# Redesigning a minibinder against a putative restriction endonuclease domain-containing protein from Cryptosporangium

Target sequence: MSVAVELHPEPISEEEYLARPYTGQREELIDGVLVVSPGPSRPHQRISFRLATILDQRVTADLEVQEAVNVRLASGRLIVPDLAVLTSVGADDVVAPAAEVVMMAEIFSPSTKQIDRLLKPGLAAEARIPYFWLVDPDGPTVTVHNLDNGSYREVASASGEKLLTVTEPFQVEFRPAELLASRRG

Starting binder sequence: MSDPDERTKTKVLELEDGNTVEARVTKHADDPLPRIEIDGPEDEILNADDARRLWRAINEFKNELAQ

A model of the two together, with the target as the first chain:
Amino acid sequence: MSVAVELHPEPISEEEYLARPYTGQREELIDGVLVVSPGPSRPHQRISFRLATILDQRVTADLEVQEAVNVRLASGRLIVPDLAVLTSVGADDVVAPAAEVVMMAEIFSPSTKQIDRLLKPGLAAEARIPYFWLVDPDGPTVTVHNLDNGSYREVASASGEKLLTVTEPFQVEFRPAELLASRRG
Amino acid sequence: MSDPDERTKTKVLELEDGNTVEARVTKHADDPLPRIEIDGPEDEILNADDARRLWRAINEFKNELAQ
């Protein structure tokens, strides 16, 4: 039986949410509702680290890559994307405001795939996050979207050994297979 | 098939493009928390309005199942 995404019935404040101890699970706050997702698998974390590394090597000096950072999309709405690219280089706060986020990325896991694919992009679109990447460990496949009139539109996609080329928000090229190619080579 | 100690609320939302998304919230009597499942077309990404409708339904179900 798969571990499920759980909802806490009692709403909490942002202050209460941010004061919670780390549990190893992904916790998010959506309009006062605490949402708890299963902790990530090793393949998920492998992809996260490798993608963050690729992006970090390519971002311009005005951008910073963060893994699992709290992003405030609106009052009482804090999500934790697997990756974010921020304009606030060197900031030391614990929550990044949506206005500083140029890109988010979500890496699918079996228990969260539909939330990551369906709900979170719409929430990010409402907050006007310019780019949203979806990473499916199958393939692996990376799909890049930009925000166009309130909706994300796919602008690039690649699987496996095919080259993914992206020009915005910054120039980066890689083959999605690099995200899982674990042969130390 | 269904567990008599499990309560489920389900809603099917019709998206602007005519596709559908299903939201389910389930609470088992032995579990402290309800859980959510969302099901939709493989290539669908929701816009802000549809995501808002989806979340509203989930939150309403959470409240109903907490009673």

All structures and effects on binding described here came from a prediction model and are presumably reasonable estimates, but none was measured.

## L to E at position 46, N to Q at position 47

This pair of binder loop substitutions was predicted to weaken binding. E46 stayed against the target's L118 and added backbone hydrogen bonds with R117 and G122, while Q47 reached the backbone of target Y152. These gains may have been outweighed by replacing a hydrophobic side chain with a charged one beside L118. The starting design remained the best so far.

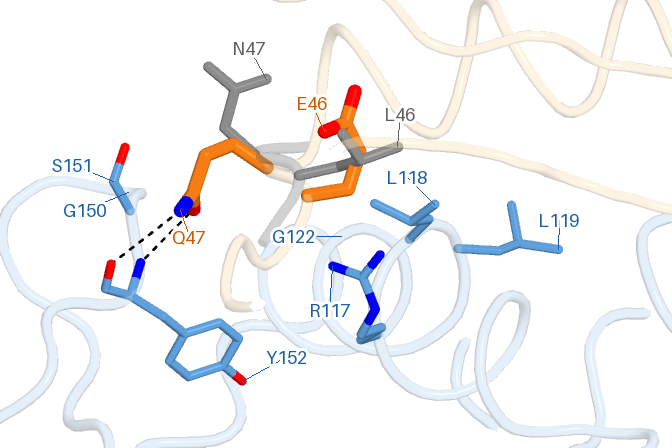
Binder L to E at position 46 and N to Q at position 47 near target R117, L118 and Y152, with old side chains gray, new ones orange and target residues blue. Each close-up shows one of several predicted models, with close polar atoms joined by dashes; the text counts only contacts that most of the models share.

## L to M at position 33, I to L at position 36

Predicted affinity rose, and this mutant became the best design so far. Loop residue M33 kept its predecessor's contacts with target E6 and H8. Strand residue L36 gave up side-chain contact with target V5 but retained their backbone hydrogen bond and still touched L7 and I115. Binder V25 and I38 newly reached target L7 and L119, respectively, suggesting a better hydrophobic fit, though neither substitution could be credited alone.

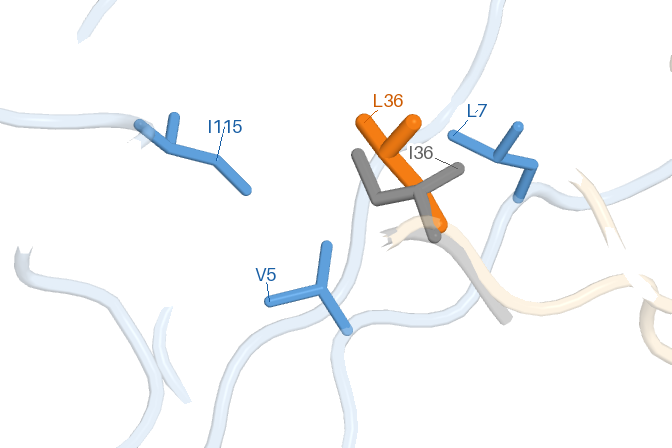
Binder I to L at position 36, with target V5, L7 and I115.

## P to N at position 41, A to L at position 48, N to M at position 59

Together, these substitutions were predicted to be strongly deleterious. Binder N41 preserved a backbone hydrogen bond to target R117, and M59 in the helix made fuller contact with V33. L48, however, lost the alanine's contact with target A125 and its backbone bond with G150. A branched side chain may have fitted poorly at the start of the helix, and removing proline may have loosened the preceding loop.

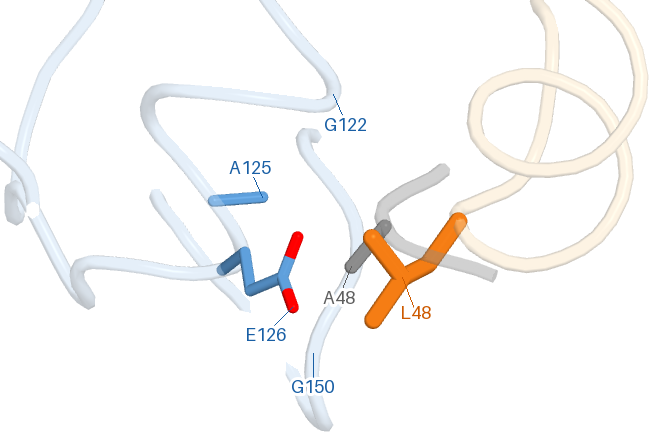
Binder A to L at position 48, with target A125, E126 and G150.

## L to S at position 36, G to A at position 40, L to Y at position 46

Predicted affinity fell sharply. Small, polar S36 no longer reached target I115, and A40 lost the glycine's backbone hydrogen bond to R117. Y46 lay against target R117 and L118, but its backbone now bonded with Y152 instead of L118. Binder V21 and I38 also lost hydrophobic contacts, so poorer coverage of the target helix was a plausible cause.

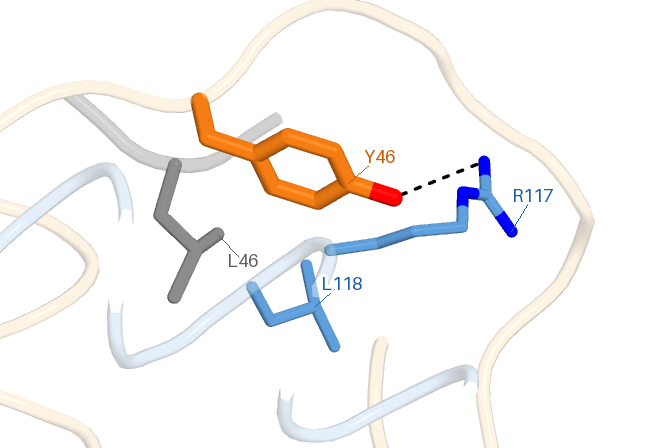
Binder L to Y at position 46, with target R117 and L118.

## I to V at position 45, N to L at position 47, A to K at position 48

The model predicted that this mutant would impair binding. Binder I45 had reached target P121, L134 and H145; the shorter valine kept P121 and touched Y152 but lost the others. L47 only grazed target S151. K48 contacted the oppositely charged E126 without forming a salt bridge and lost A125 and G150, leaving this corner apparently less well filled.

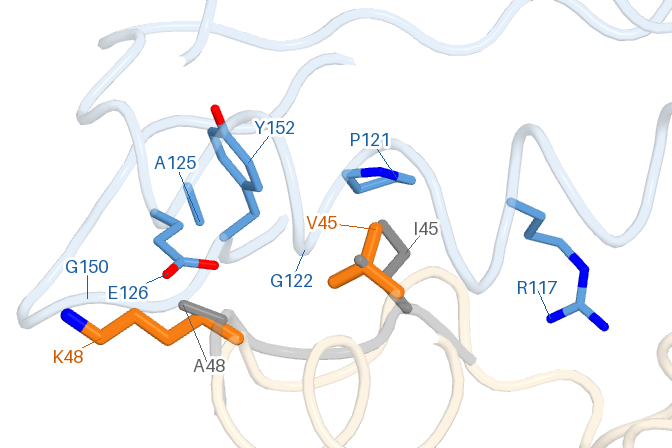
Binder I to V at position 45 and A to K at position 48, with target P121, A125, E126 and Y152.

## A to E at position 51, K to E at position 62

Placing these glutamates in the binder helix was predicted to weaken binding greatly. E51 gained a salt bridge with target R77 but also sat near the like-charged E126. E62 lost the lysine's contact with target V33 and its hydrogen bond to the P9 backbone, which a carboxylate cannot donate. Either the repulsion or the lost contacts could have outweighed the new bridge.

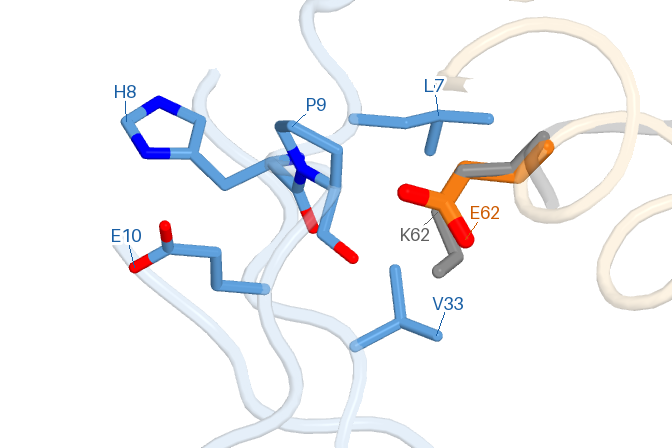
Binder K to E at position 62, with target L7, P9, E10 and V33.

## A to R at position 48, W to I at position 55

This combination was predicted to be very harmful. R48 retained the alanine's contacts but brought its positive charge near target R128. In the binder helix, I55 still touched target I30 and L119 and added L123, yet lost V33 and the hydrogen bond to D31. Isoleucine lacks both the broad ring and the NH donor of tryptophan, which may have mattered here.

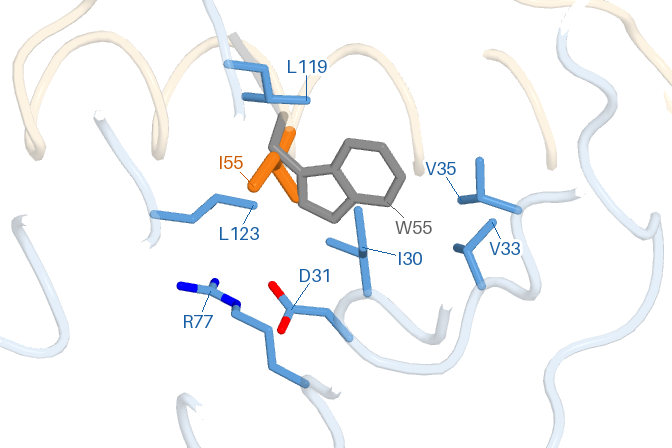
Binder W to I at position 55, with target I30, D31, V33 and L119.

## P to L at position 34, L to I at position 36, L to Y at position 46

Predicted affinity dropped with this mutant. L34 added contact with target P9, and the restored I36 touched V5 again. Y46 stayed against target L118 but lost the backbone bond to it. Binder V21, V25 and I38 lost their respective contacts with target L118, L7 and L119, suggesting that the fit gained earlier had come undone.

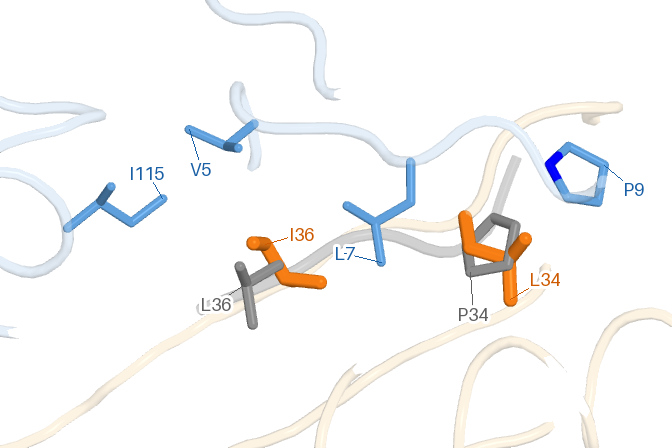
Binder L to I at position 36 and P to L at position 34, with target V5, L7, P9 and I115.

## D to H at position 31, P to L at position 34, N to V at position 59

These substitutions were predicted to strengthen binding and were carried forward, alongside M33 and L36, in the new best design so far. Binder D31 had been close to the like-charged target E6, whereas H31 formed a hydrogen bond with it. L34 again reached target P9, and V59 rested against V33, which the asparagine had only brushed. Relief of repulsion and added hydrophobic contact could both have contributed.

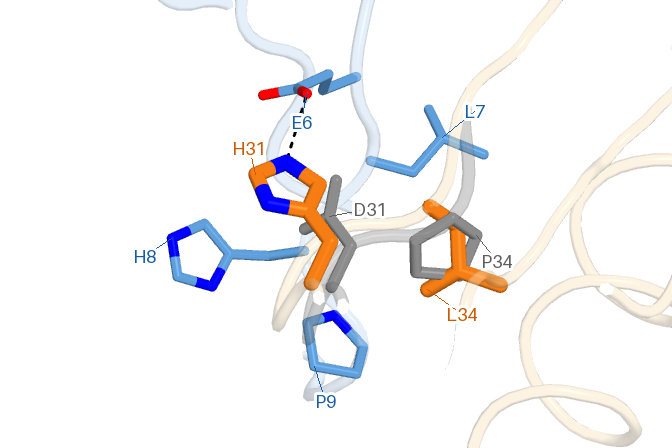
Binder P to L at position 34 and D to H at position 31, with target E6, L7 and P9.

## I to L at position 38, A to P at position 48, F to A at position 61

The predicted effect was about neutral, so the best design so far was kept. L38 held on to target I115 but exchanged L118 and L119 for Q114. P48, lacking a backbone NH, lost the hydrogen bond with target G150 but fitted against A125, E126, G150 and S151, perhaps in compensation. Neither residue at binder position 61 touched the target consistently.

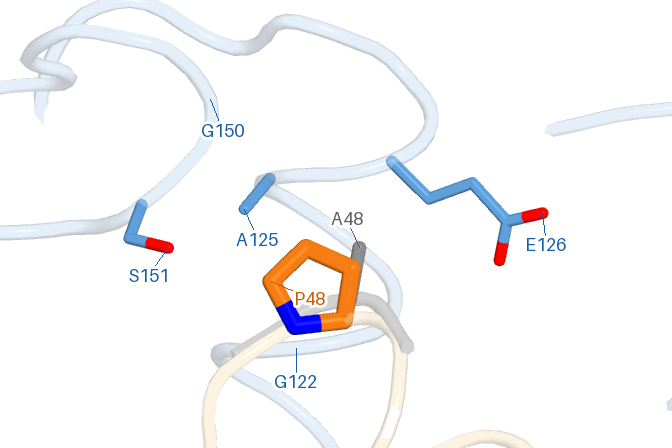
Binder A to P at position 48, with target A125, E126, G150 and S151.

## T to R at position 10, D to G at position 43, E to V at position 44

This mutant was predicted to be harmless, though it was not retained. Binder position 10 had no stable target contact before or after, and position 43 only skimmed R117. V44 preserved the glutamate's contact with target L118 and its hydrogen bond to R117. That bond came from the binder's backbone, which probably explained why the acidic side chain was dispensable.

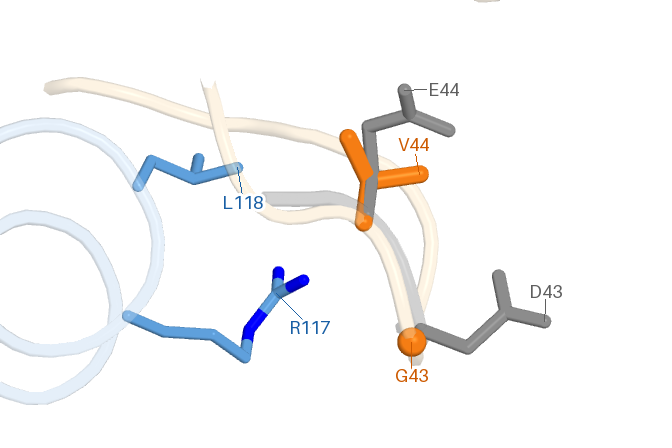
Binder E to V at position 44 and D to G at position 43, with target R117 and L118.

## D to E at position 39, A to P at position 48

Predicted affinity hardly moved, and the best design so far stood. Binder E39, like the aspartate, was only marginally in contact with target Q114 and L118, so its extra length apparently offered little. P48 again traded the backbone bond with target G150 for contact with G150 and S151.

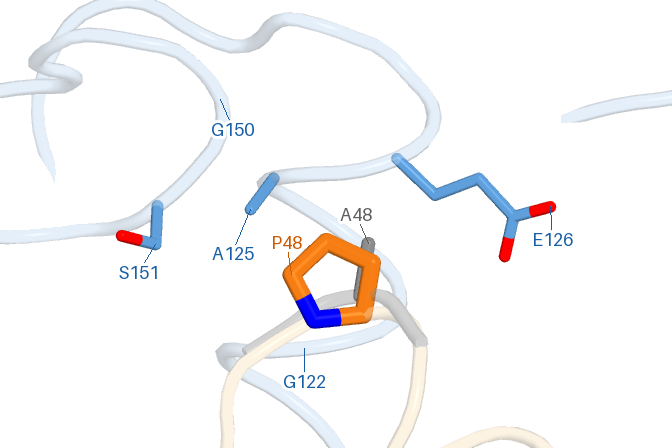
Binder A to P at position 48, with target A125, E126, G150 and S151.

## H to Y at position 31, P to I at position 41, A to N at position 51

Binding was predicted to weaken. Y31 and I41 kept their predecessors' hydrogen bonds to target E6 and R117, respectively, and N51 added bonds to the backbone of L118 and L119. However, binder A48 lost contact with target A125 and E126. The larger residue at position 51, facing target G122, may have wedged the helices apart.

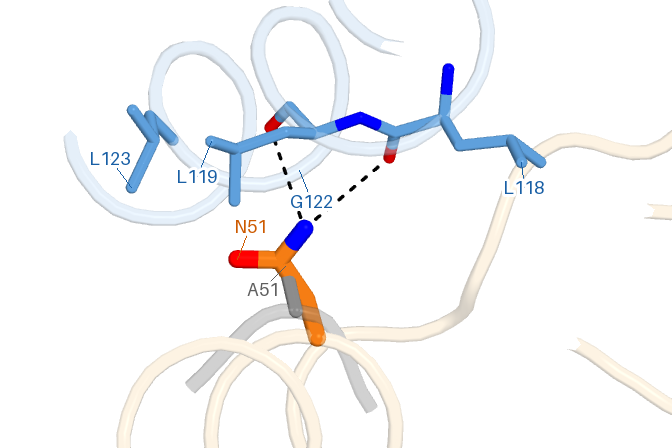
Binder A to N at position 51, with target L118, L119 and G122.

## I to L at position 38, A to P at position 48

With F61 left in place, this pair was also predicted to be neutral and was not carried forward. L38 again touched target Q114 and I115, and P48 settled against the same patch as before. The similar outcomes with and without binder F61 suggested that its ring contributed little to predicted binding.

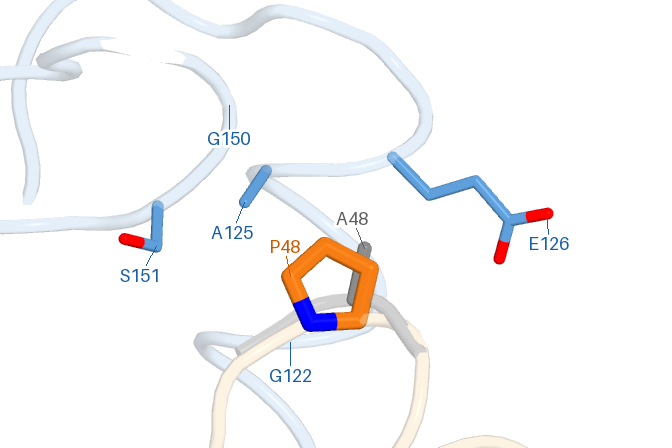
Binder A to P at position 48, with target G122, A125, E126 and S151.

## I to D at position 38, P to G at position 41, E to D at position 42

Predicted affinity fell steeply. D38 touched target Q114 but abandoned the hydrophobic I115, L118 and L119, while G41 and D42 lost their backbone bonds to R117. The binder shifted on the target, and even distant L34 lost its backbone pairing with target L7. A charge beside a hydrophobic patch, combined with a more flexible loop, probably disturbed the whole arrangement.

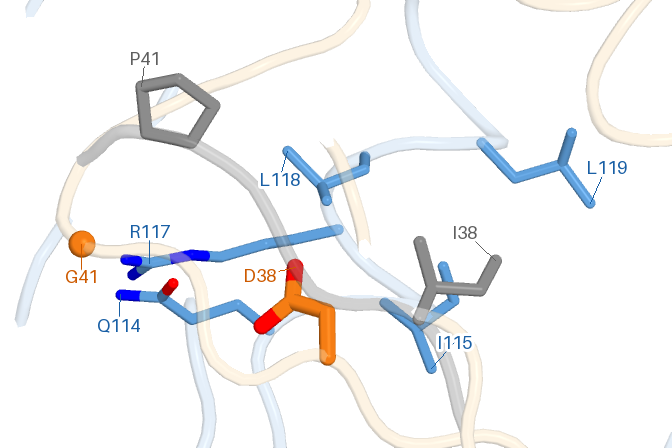
Binder I to D at position 38 and P to G at position 41, with target Q114, I115, R117 and L118.

## L to F at position 34, W to F at position 55

The phenylalanine pair was predicted to be deleterious. F34 reproduced the leucine's contacts with target L7 and P9, although binder A66 lost touch with P9. F55 still lay against target I30, V33 and L119, but lost V35 and the hydrogen bond to the I30 backbone. The smaller ring may have filled this site less completely than tryptophan.

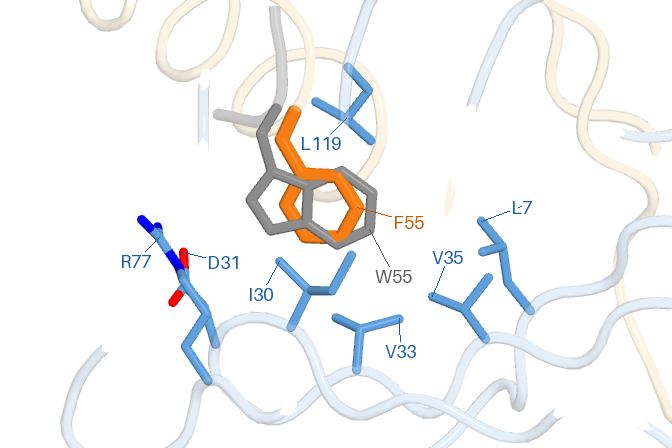
Binder W to F at position 55, with target I30, V33, V35 and L119.

## The final design and what the predictions favored

The best design overall carried H31, M33, L34, L36 and V59. It was predicted to bind more strongly than the starting design, with a confidently modelled interface.

Final binder sequence: MSDPDERTKTKVLELEDGNTVEARVTKHADHPMLRLEIDGPEDEILNADDARRLWRAIVEFKNELAQ

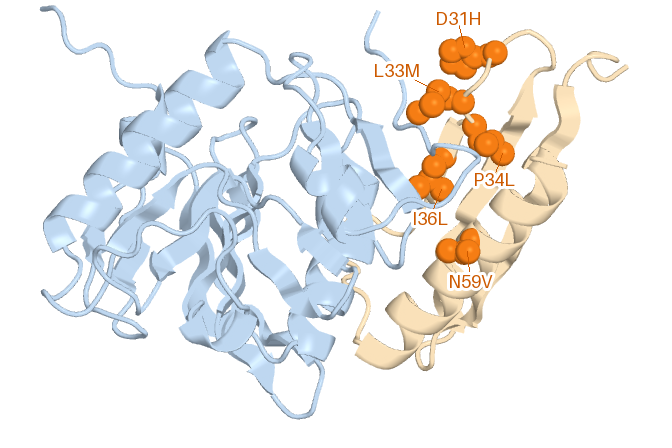
The whole final complex, with the target pale blue, the binder pale orange and side chains that differ from the start as orange spheres.

Most substitutions were tested in groups, so preferences at single positions remain inferences. Along the target's N-terminal segment, the predictions favored backbone pairing from binder positions 34 and 36, hydrophobic M33, L34 and L36, and an uncharged hydrogen-bonding partner for target E6 at position 31.

Against the target helix, they favored isoleucine or leucine at binder position 38, a loop retaining G40 and P41 that offered its backbone to target R117, and aliphatic I45 and L46. Compact residues suited the start of the binder helix: alanine or proline at 48 and alanine at 51. Farther along, binder W55, V59 and K62 covered the patch around target V33, with W55 and K62 also donating hydrogen bonds.

Binder positions 10, 39, 43, 44 and 61 tolerated the changes tried. The predictions argued against acidic residues at 38, 46, 51 or 62, bulky ones at 48 or 51, and smaller ones at 45 or 55, and suggested that new polar bonds were a poor exchange for close hydrophobic fit.